# Side-chain replacements in a minibinder against Mtx subunit A

The surface this binder covers, on the archaeal putative methyltransferase Mtx subunit A, is made of a helix near the N terminus, a second short helical stretch and the loops around them. The binder has 86 residues and two main helices. All structures and outcomes here are computed predictions, and none has been tested in the laboratory.

Target sequence: MNSIGNIIGEICKVVLPIKQEFYPGNPNSQIAICTLASISLLDDLKDSGILSNVAIIGRLFSENKGIDSMIQYVYENRNIKKIILCGKEVWGHKSGHSLLQLHKNGIDENYRIINSVSPDPYLTVSKDMIEYFQKNITIIDLIGKTNLETISKKVKIS

Starting binder sequence: QHPPSPALAKYSKKEQKEFFQALYKLLKAFKKDVKKEHKEEMKEVKKMGDKVSKAERKQIRKEQQDEITIIDENMNSILDILDYLN

This is the structural model for those sequences.
């Protein structure tokens, strides 16, 4: 299953548009939530009222286009200081882990995320945008956590 | 609007249509296999009885549905592309 699913995922990534869902919340909040591939968690968060307490919630499905979009978004929306990274990965993309590696290690001369194990971890945003992300954003690593109460508690503490 | 991927732009409209029809069938067959695996998973959960709580069973079913939803999103994208190519 995993190897067949990974092959199908690679084909779809090349030939289909990548669906990303974002819901803006309170523009005065410094907190964003990223649920990775967990659709039901994103829906639960949207319905919980948490949008009044966070700037945005959304999925991160792609280790390239999704990360580019996130880097550009926080560069353009500089009130955001923290990303709560939660939910689960599917189809071997490992986009959340690549985001953590980007934050820790940056990119190489080919704009490849250093130490990423994702299939296609190449970015197109500028080095300046990436450096802003590394210097100004704190990532709270809750990869694998899908419990609404756990995530909501982290928002309140932050 | 759902224009074809640049990777396929050099191929004729007929060739692109045939490719996406085949990919749709592949995804449909894959979805059936995933659903079969989900049923086997729920059989194992049932065998464990009260060792798996009601909340844990609900979480397993949510994760199963997320997998199906992602497959469906890709299948729907293909249908939109096929409509564009008509």
């Amino acid at each position: 299953m995993n190897s067949i699913g990974n092959i199908i995922g690679e084909i779809c990534k090349v030939v289909l548009p990548i669906k990303q869902e974002f819901y803006p919340g309170n523009p005065n909040s410094q907190i964003a939530i990223c649920t990775l591939a967990s659709i039901s968690l994103l829906d639960d968060l949207k319905d919980s009222g948490i949008l009044s307490n966070v700037a945005i919630i959304g999925r991160l499905f792609s280790e390239n286009k999704g990360i580019d979009s996130m880097i550009q978004y926080v560069y353009e929306n500089r009130n955001i200081k923290k990303i709560i990274l939660c939910g689960k990965e599917v189809w071997g993309h490992k986009s959340g882990h690549s985001l953590l590696q980007l934050h820790k290690n940056g990119i190489d001369e080919n704009y490849r995320i250093i130490n990423s194990v994702s299939p296609d971890p190449y970015l197109t945003v500028s080095k300046d945008m990436i450096e802003y992300f590394q210097k100004n954003i704190t990532i709270i690593d809750l990869i694998g956590k899908t419990n609404l109460e756990t995530i909501s508690k982290k928002v309140k503490i932050s | 609007q759902h224009p074809p991927s640049p990777a396929l732009a050099k191929y004729s409209k007929k060739e692109q249509k045939e490719f996406f029809q085949a990919l749709y069938k592949l995804l449909k067959a894959f979805k059936k296999d995933v659903k079969k695996e989900h049923k086997e998973e729920m059989k194992e959960v049932k065998k464990m009885g009260d060792k798996v709580s009601k909340a844990e069973r609900k979480q397993i079913r949510k994760e199963q549905q997320d997998e199906i939803t992602i497959i469906d999103e890709n299948m729907n994208s293909i249908l939109d592309i096929l409509d564009y190519l008509n």

Each replacement is made in the binder and judged against the working design, meaning the best one so far.

1. L23 in helix 1 and I70 in helix 2 have no assignable contacts, because the starting binder cannot be placed reliably on the target. Do L23R and I70L together help, hurt or make no difference? They are predicted to hurt. Placement stays uncertain, so no contact explains the decline, and neither replacement can be singled out.

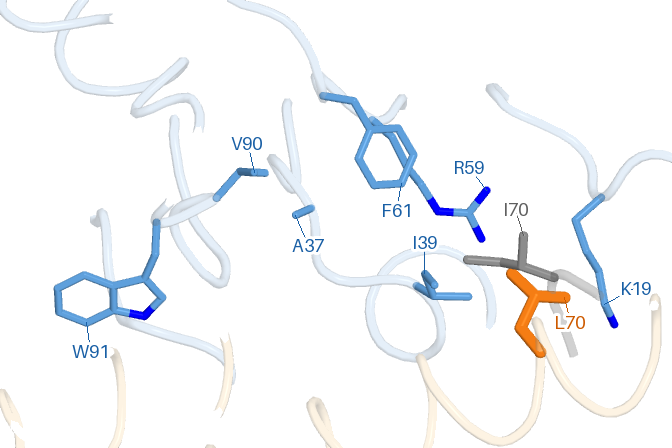
I70L near target I39, F61, V90 and W91, with the old side chain gray, the new one orange and target residues blue. In every panel, a dashed line is a polar contact in that particular model; only those that persist from model to model count as bonds in the text.

2. D66 in helix 2 likewise has no reliable partners in the starting binder. If we introduce D66I, should we expect an improvement? No, expect a decline. A hydrophobic branch takes the place of a negative charge, but without a dependable pose the cause remains open.

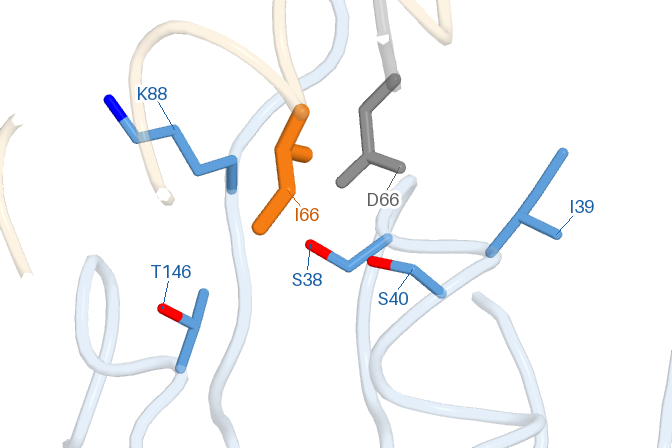
D66I beside target S38, I39 and S40.

3. N74 is a small polar residue in helix 2, also without established contacts. Does N74W make the binder stickier? Yes, it is predicted to be far stickier. The binder now takes a definite pose, with W74 against target G9, C12, L16 and W91. The broad indole ring probably fills the space over the glycine and buries the hydrophobic surface around it. This becomes the working design.

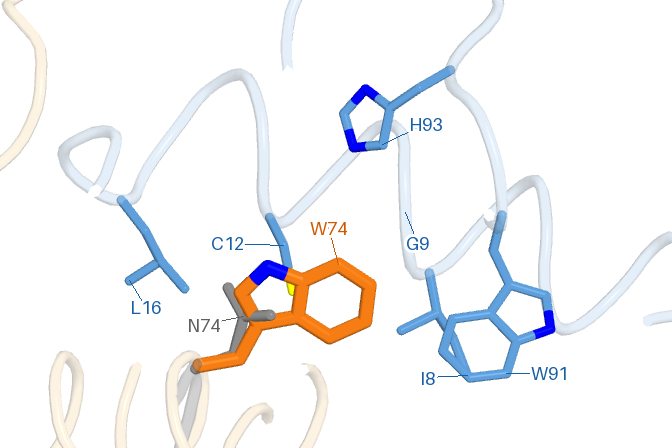
N74W among target G9, C12, L16 and W91.

4. T69 in helix 2 rests on target I39. How does T69D alter recognition of the target? Predicted recognition is about unchanged. D69 only grazes I39, binder D66 loses its hydrogen bond to that residue's backbone, and binder E73 stops packing against target K19. These particular contacts seem to tolerate some loosening. The working design keeps T69.

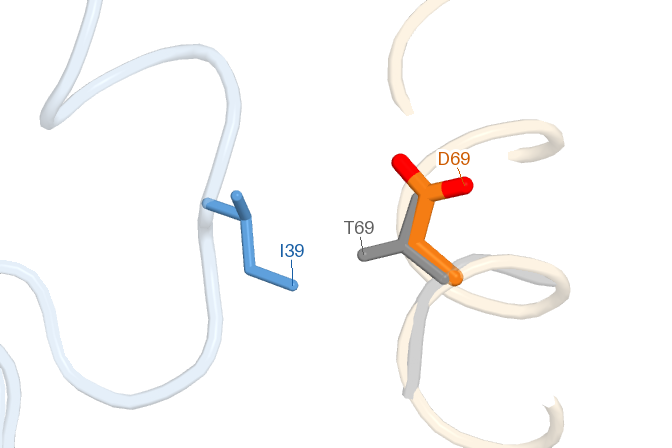
T69D next to target I39.

5. Q1, in the binder's opening loop, makes no lasting contact with the target. Is Q1W expected to enhance or reduce affinity? It is expected to reduce it greatly. The binder no longer has a reliable pose, a result that the contacts at this position do not explain.

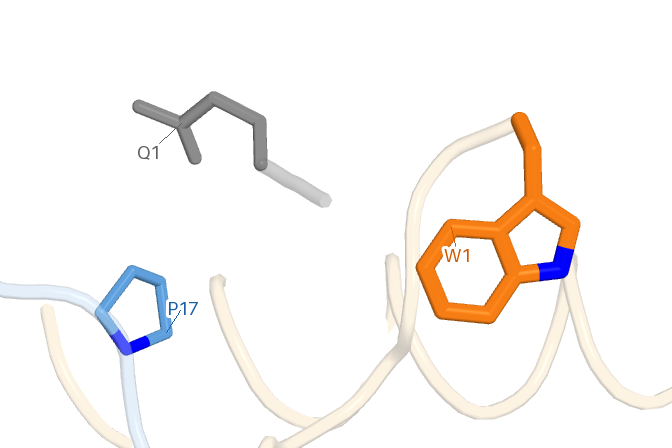
Q1W near target P17, with the variant superimposed on the working design's pose.

6. S5, in the same loop, hydrogen-bonds to the backbone of target V14. Does S5I confer improved recognition? No, modelled recognition is much worse. I5 merely brushes target V15. Isoleucine has no hydroxyl, so the likely cost is the hydrogen bond that tethers this loop.

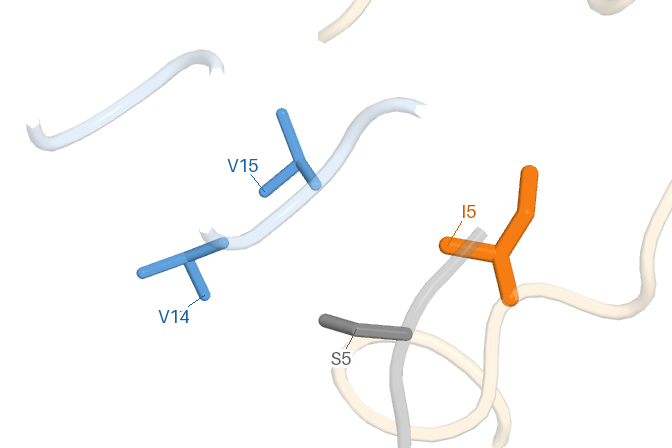
S5I beside target V14 and V15.

7. I70 in helix 2 nestles among target I39, F61, V90 and W91. Is I70M helpful, harmful or neutral? It is predicted to be very harmful, and the binder's placement becomes uncertain. Methionine is also hydrophobic but is longer and more flexible, which suggests that this cluster suits the compact, branched shape of isoleucine.

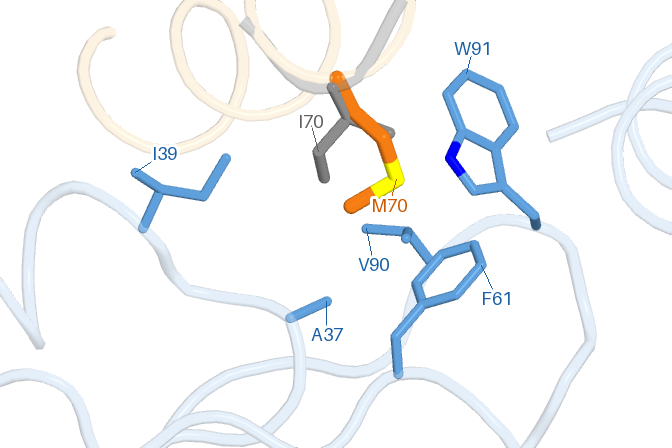
I70M among target I39, F61, V90 and W91.

8. P4 in the opening loop has no steady partner, while W74 covers target G9, C12, L16 and W91. If we introduce P4I and W74R, should the binder improve? No, expect a steep decline. No dependable pose remains. Putting a charged arginine on a hydrophobic patch is a plausible cause, although losing the rigid proline may contribute.

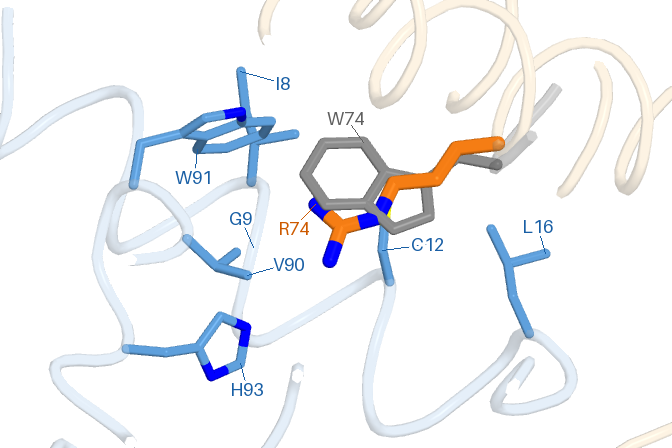
W74R with target G9, C12, L16 and W91.

9. F30 in helix 1 lies against target G5, I8 and W91, and Q59 in helix 2 hydrogen-bonds to target T146. Do F30G and Q59H make the binder stickier? No, it is predicted to be far less sticky, and it cannot be placed with confidence. Glycine removes the aromatic ring and may loosen the helix, while histidine may not reproduce the hydrogen bond. Their effects cannot be separated here.

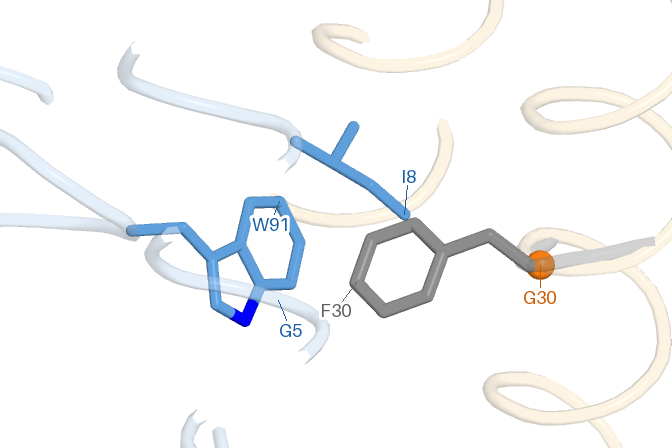
F30G near target G5, I8 and W91, with the variant overlaid on the working design's pose.

10. In helix 2, T69 touches target I39, and E73 forms salt bridges with target K19 and R59 while lying near the like charge of target E21. How do T69L and E73W alter recognition? It worsens sharply in the prediction. L69 still meets I39, and W73 lies against target K19, I39, R59 and F61, but the salt bridges are gone. Binder D66 and I70 also lose their packing against target S38 and F61, respectively. The added bulk may displace neighbours without making up for the lost charge pairing.

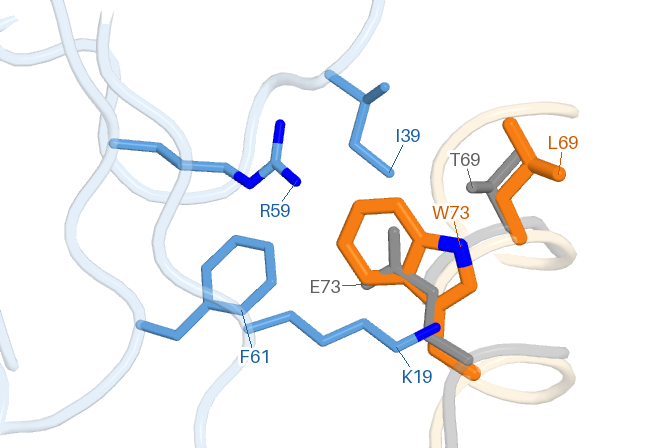
E73W and T69L with target K19, I39, R59 and F61.

11. E67 in helix 2 leans on target W91. Should E67D enhance or reduce affinity? A large reduction is expected. D67 still touches W91 and gains a salt bridge with target K88. However, binder E63 loses both its salt bridge and its packing with K88, and binder D66 no longer packs against target S38. The shorter acid appears to compete for the lysine, upsetting a better arrangement.

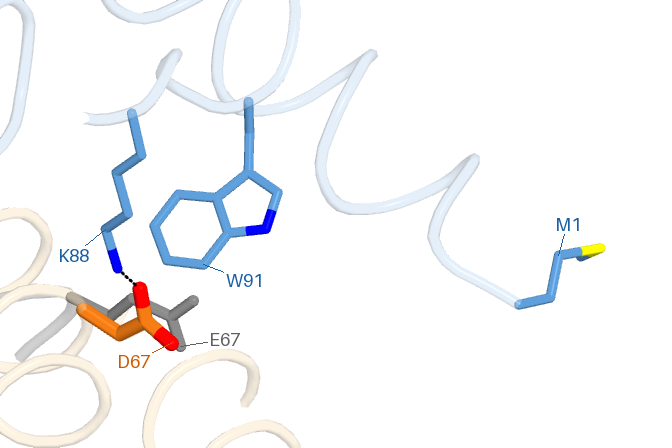
E67D near target M1, K88 and W91.

12. S5 ties the opening loop to the backbone of target V14, and L27 in helix 1 touches target C12. Do S5L and L27A confer improved recognition? No, computed recognition is far worse, with no trustworthy pose. As with S5I, the hydroxyl is lost, and the small alanine probably leaves a gap over C12. Either could contribute.

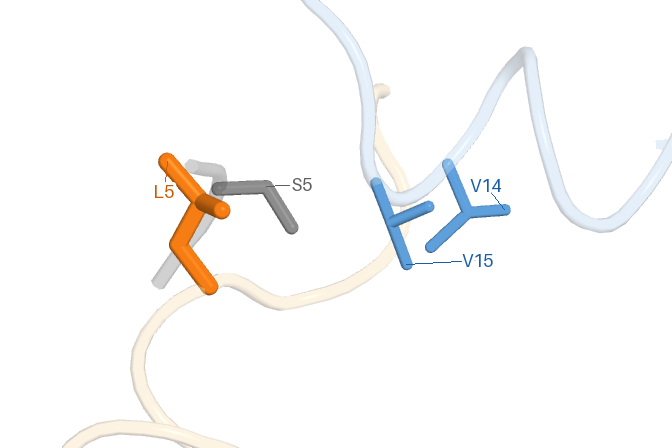
S5L beside target V14 and V15, with the variant superimposed on the working design's pose.

13. D66 sits against target S38, I39 and S40, hydrogen-bonding to the backbone of the latter two and to the S40 side chain. E73 pairs with target K19 and R59. Do D66V and E73Y help, hurt or change nothing? They are predicted to hurt badly, leaving the pose unresolved. Valine's side chain cannot accept hydrogen bonds and tyrosine has no charge, so the pair likely removes polar anchors at both sites.

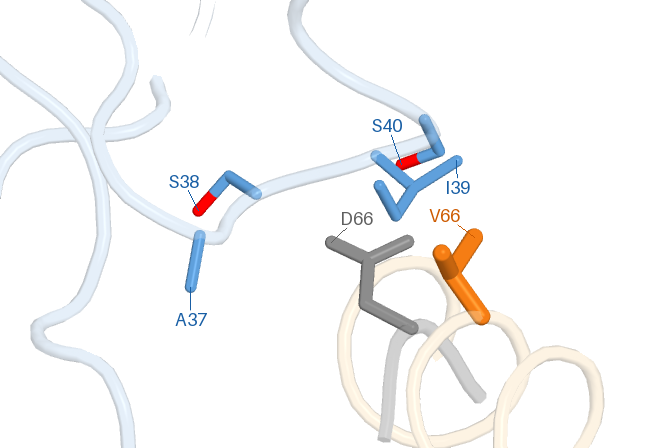
D66V with target A37, S38, I39 and S40.

14. F20 in helix 1 contacts target V15 and L16, while E63 in helix 2 pairs with target K88 and hydrogen-bonds to target T146. If we introduce F20Y and E63D, should we expect an improvement? Yes, improvement is expected. Y20 keeps the ring's packing and adds a hydrogen bond to the V15 backbone. D63 holds K88 but gives up the bond to T146. Elsewhere, binder Q59 gains packing against T146 and binder L8 loses it against V15. The new hydroxyl may explain the gain, though neither replacement is tested alone. Both join N74W in the working design.

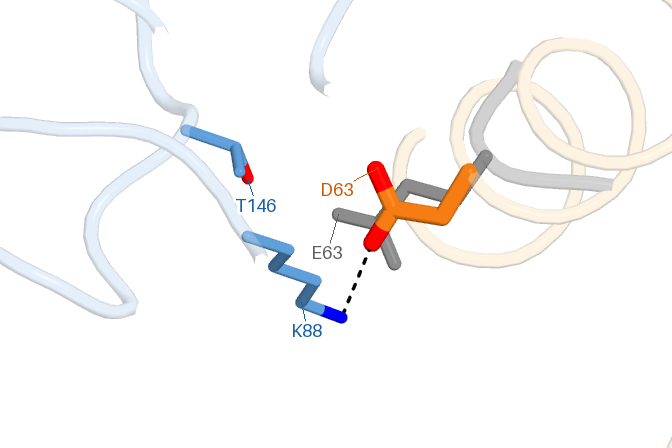
E63D near target K88 and T146.

15. L23 in helix 1 touches target I11, and E67 rests on target W91. Do L23K and E67D make the binder stickier? No, it is modelled as much less sticky, without a settled pose. Lysine brings charge to a hydrophobic contact, which is probably unfavorable, but E67D is harmful alone in design 11 and could account for the decline.

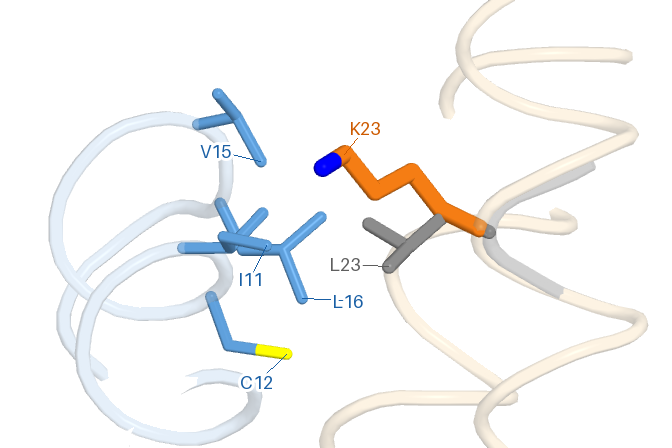
L23K near target I11, C12, V15 and L16, with the variant overlaid on the working design's pose.

The best overall is design 14, which carries F20Y, E63D and N74W. It has a confidently modelled interface and is predicted to be far better than the start.

Final binder sequence: QHPPSPALAKYSKKEQKEFYQALYKLLKAFKKDVKKEHKEEMKEVKKMGDKVSKAERKQIRKDQQDEITIIDEWMNSILDILDYLN

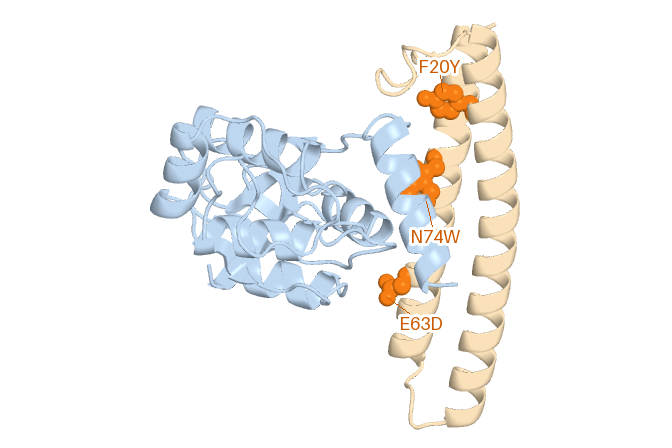
The whole final complex, with the target pale blue, the binder pale orange and the side chains of F20Y, E63D and N74W as orange spheres.

The predictions favor a hydrophobic center with a close fit. The clearest support is for tryptophan at binder position 74, over target G9, C12, L16 and W91, and for isoleucine at 70, among target I39, F61, V90 and W91. Binder L23, L27 and F30 extend this surface along the target's first helix, though they are only replaced alongside other residues.

Around that center, the predictions favor specific polar partners: serine at 5 for the target V14 backbone, aspartate at 66 for target I39 and S40, and glutamate at 73 for target K19 and R59. The evidence for those two acids comes mainly from contacts and paired replacements. Tyrosine at 20 and aspartate at 63 are favored together, glutamate is preferred to aspartate at 67, and 69 accepts threonine or aspartate. The predictions argue against putting charge on the hydrophobic center, trading polar anchors for hydrophobic bulk, or placing tryptophan at position 1.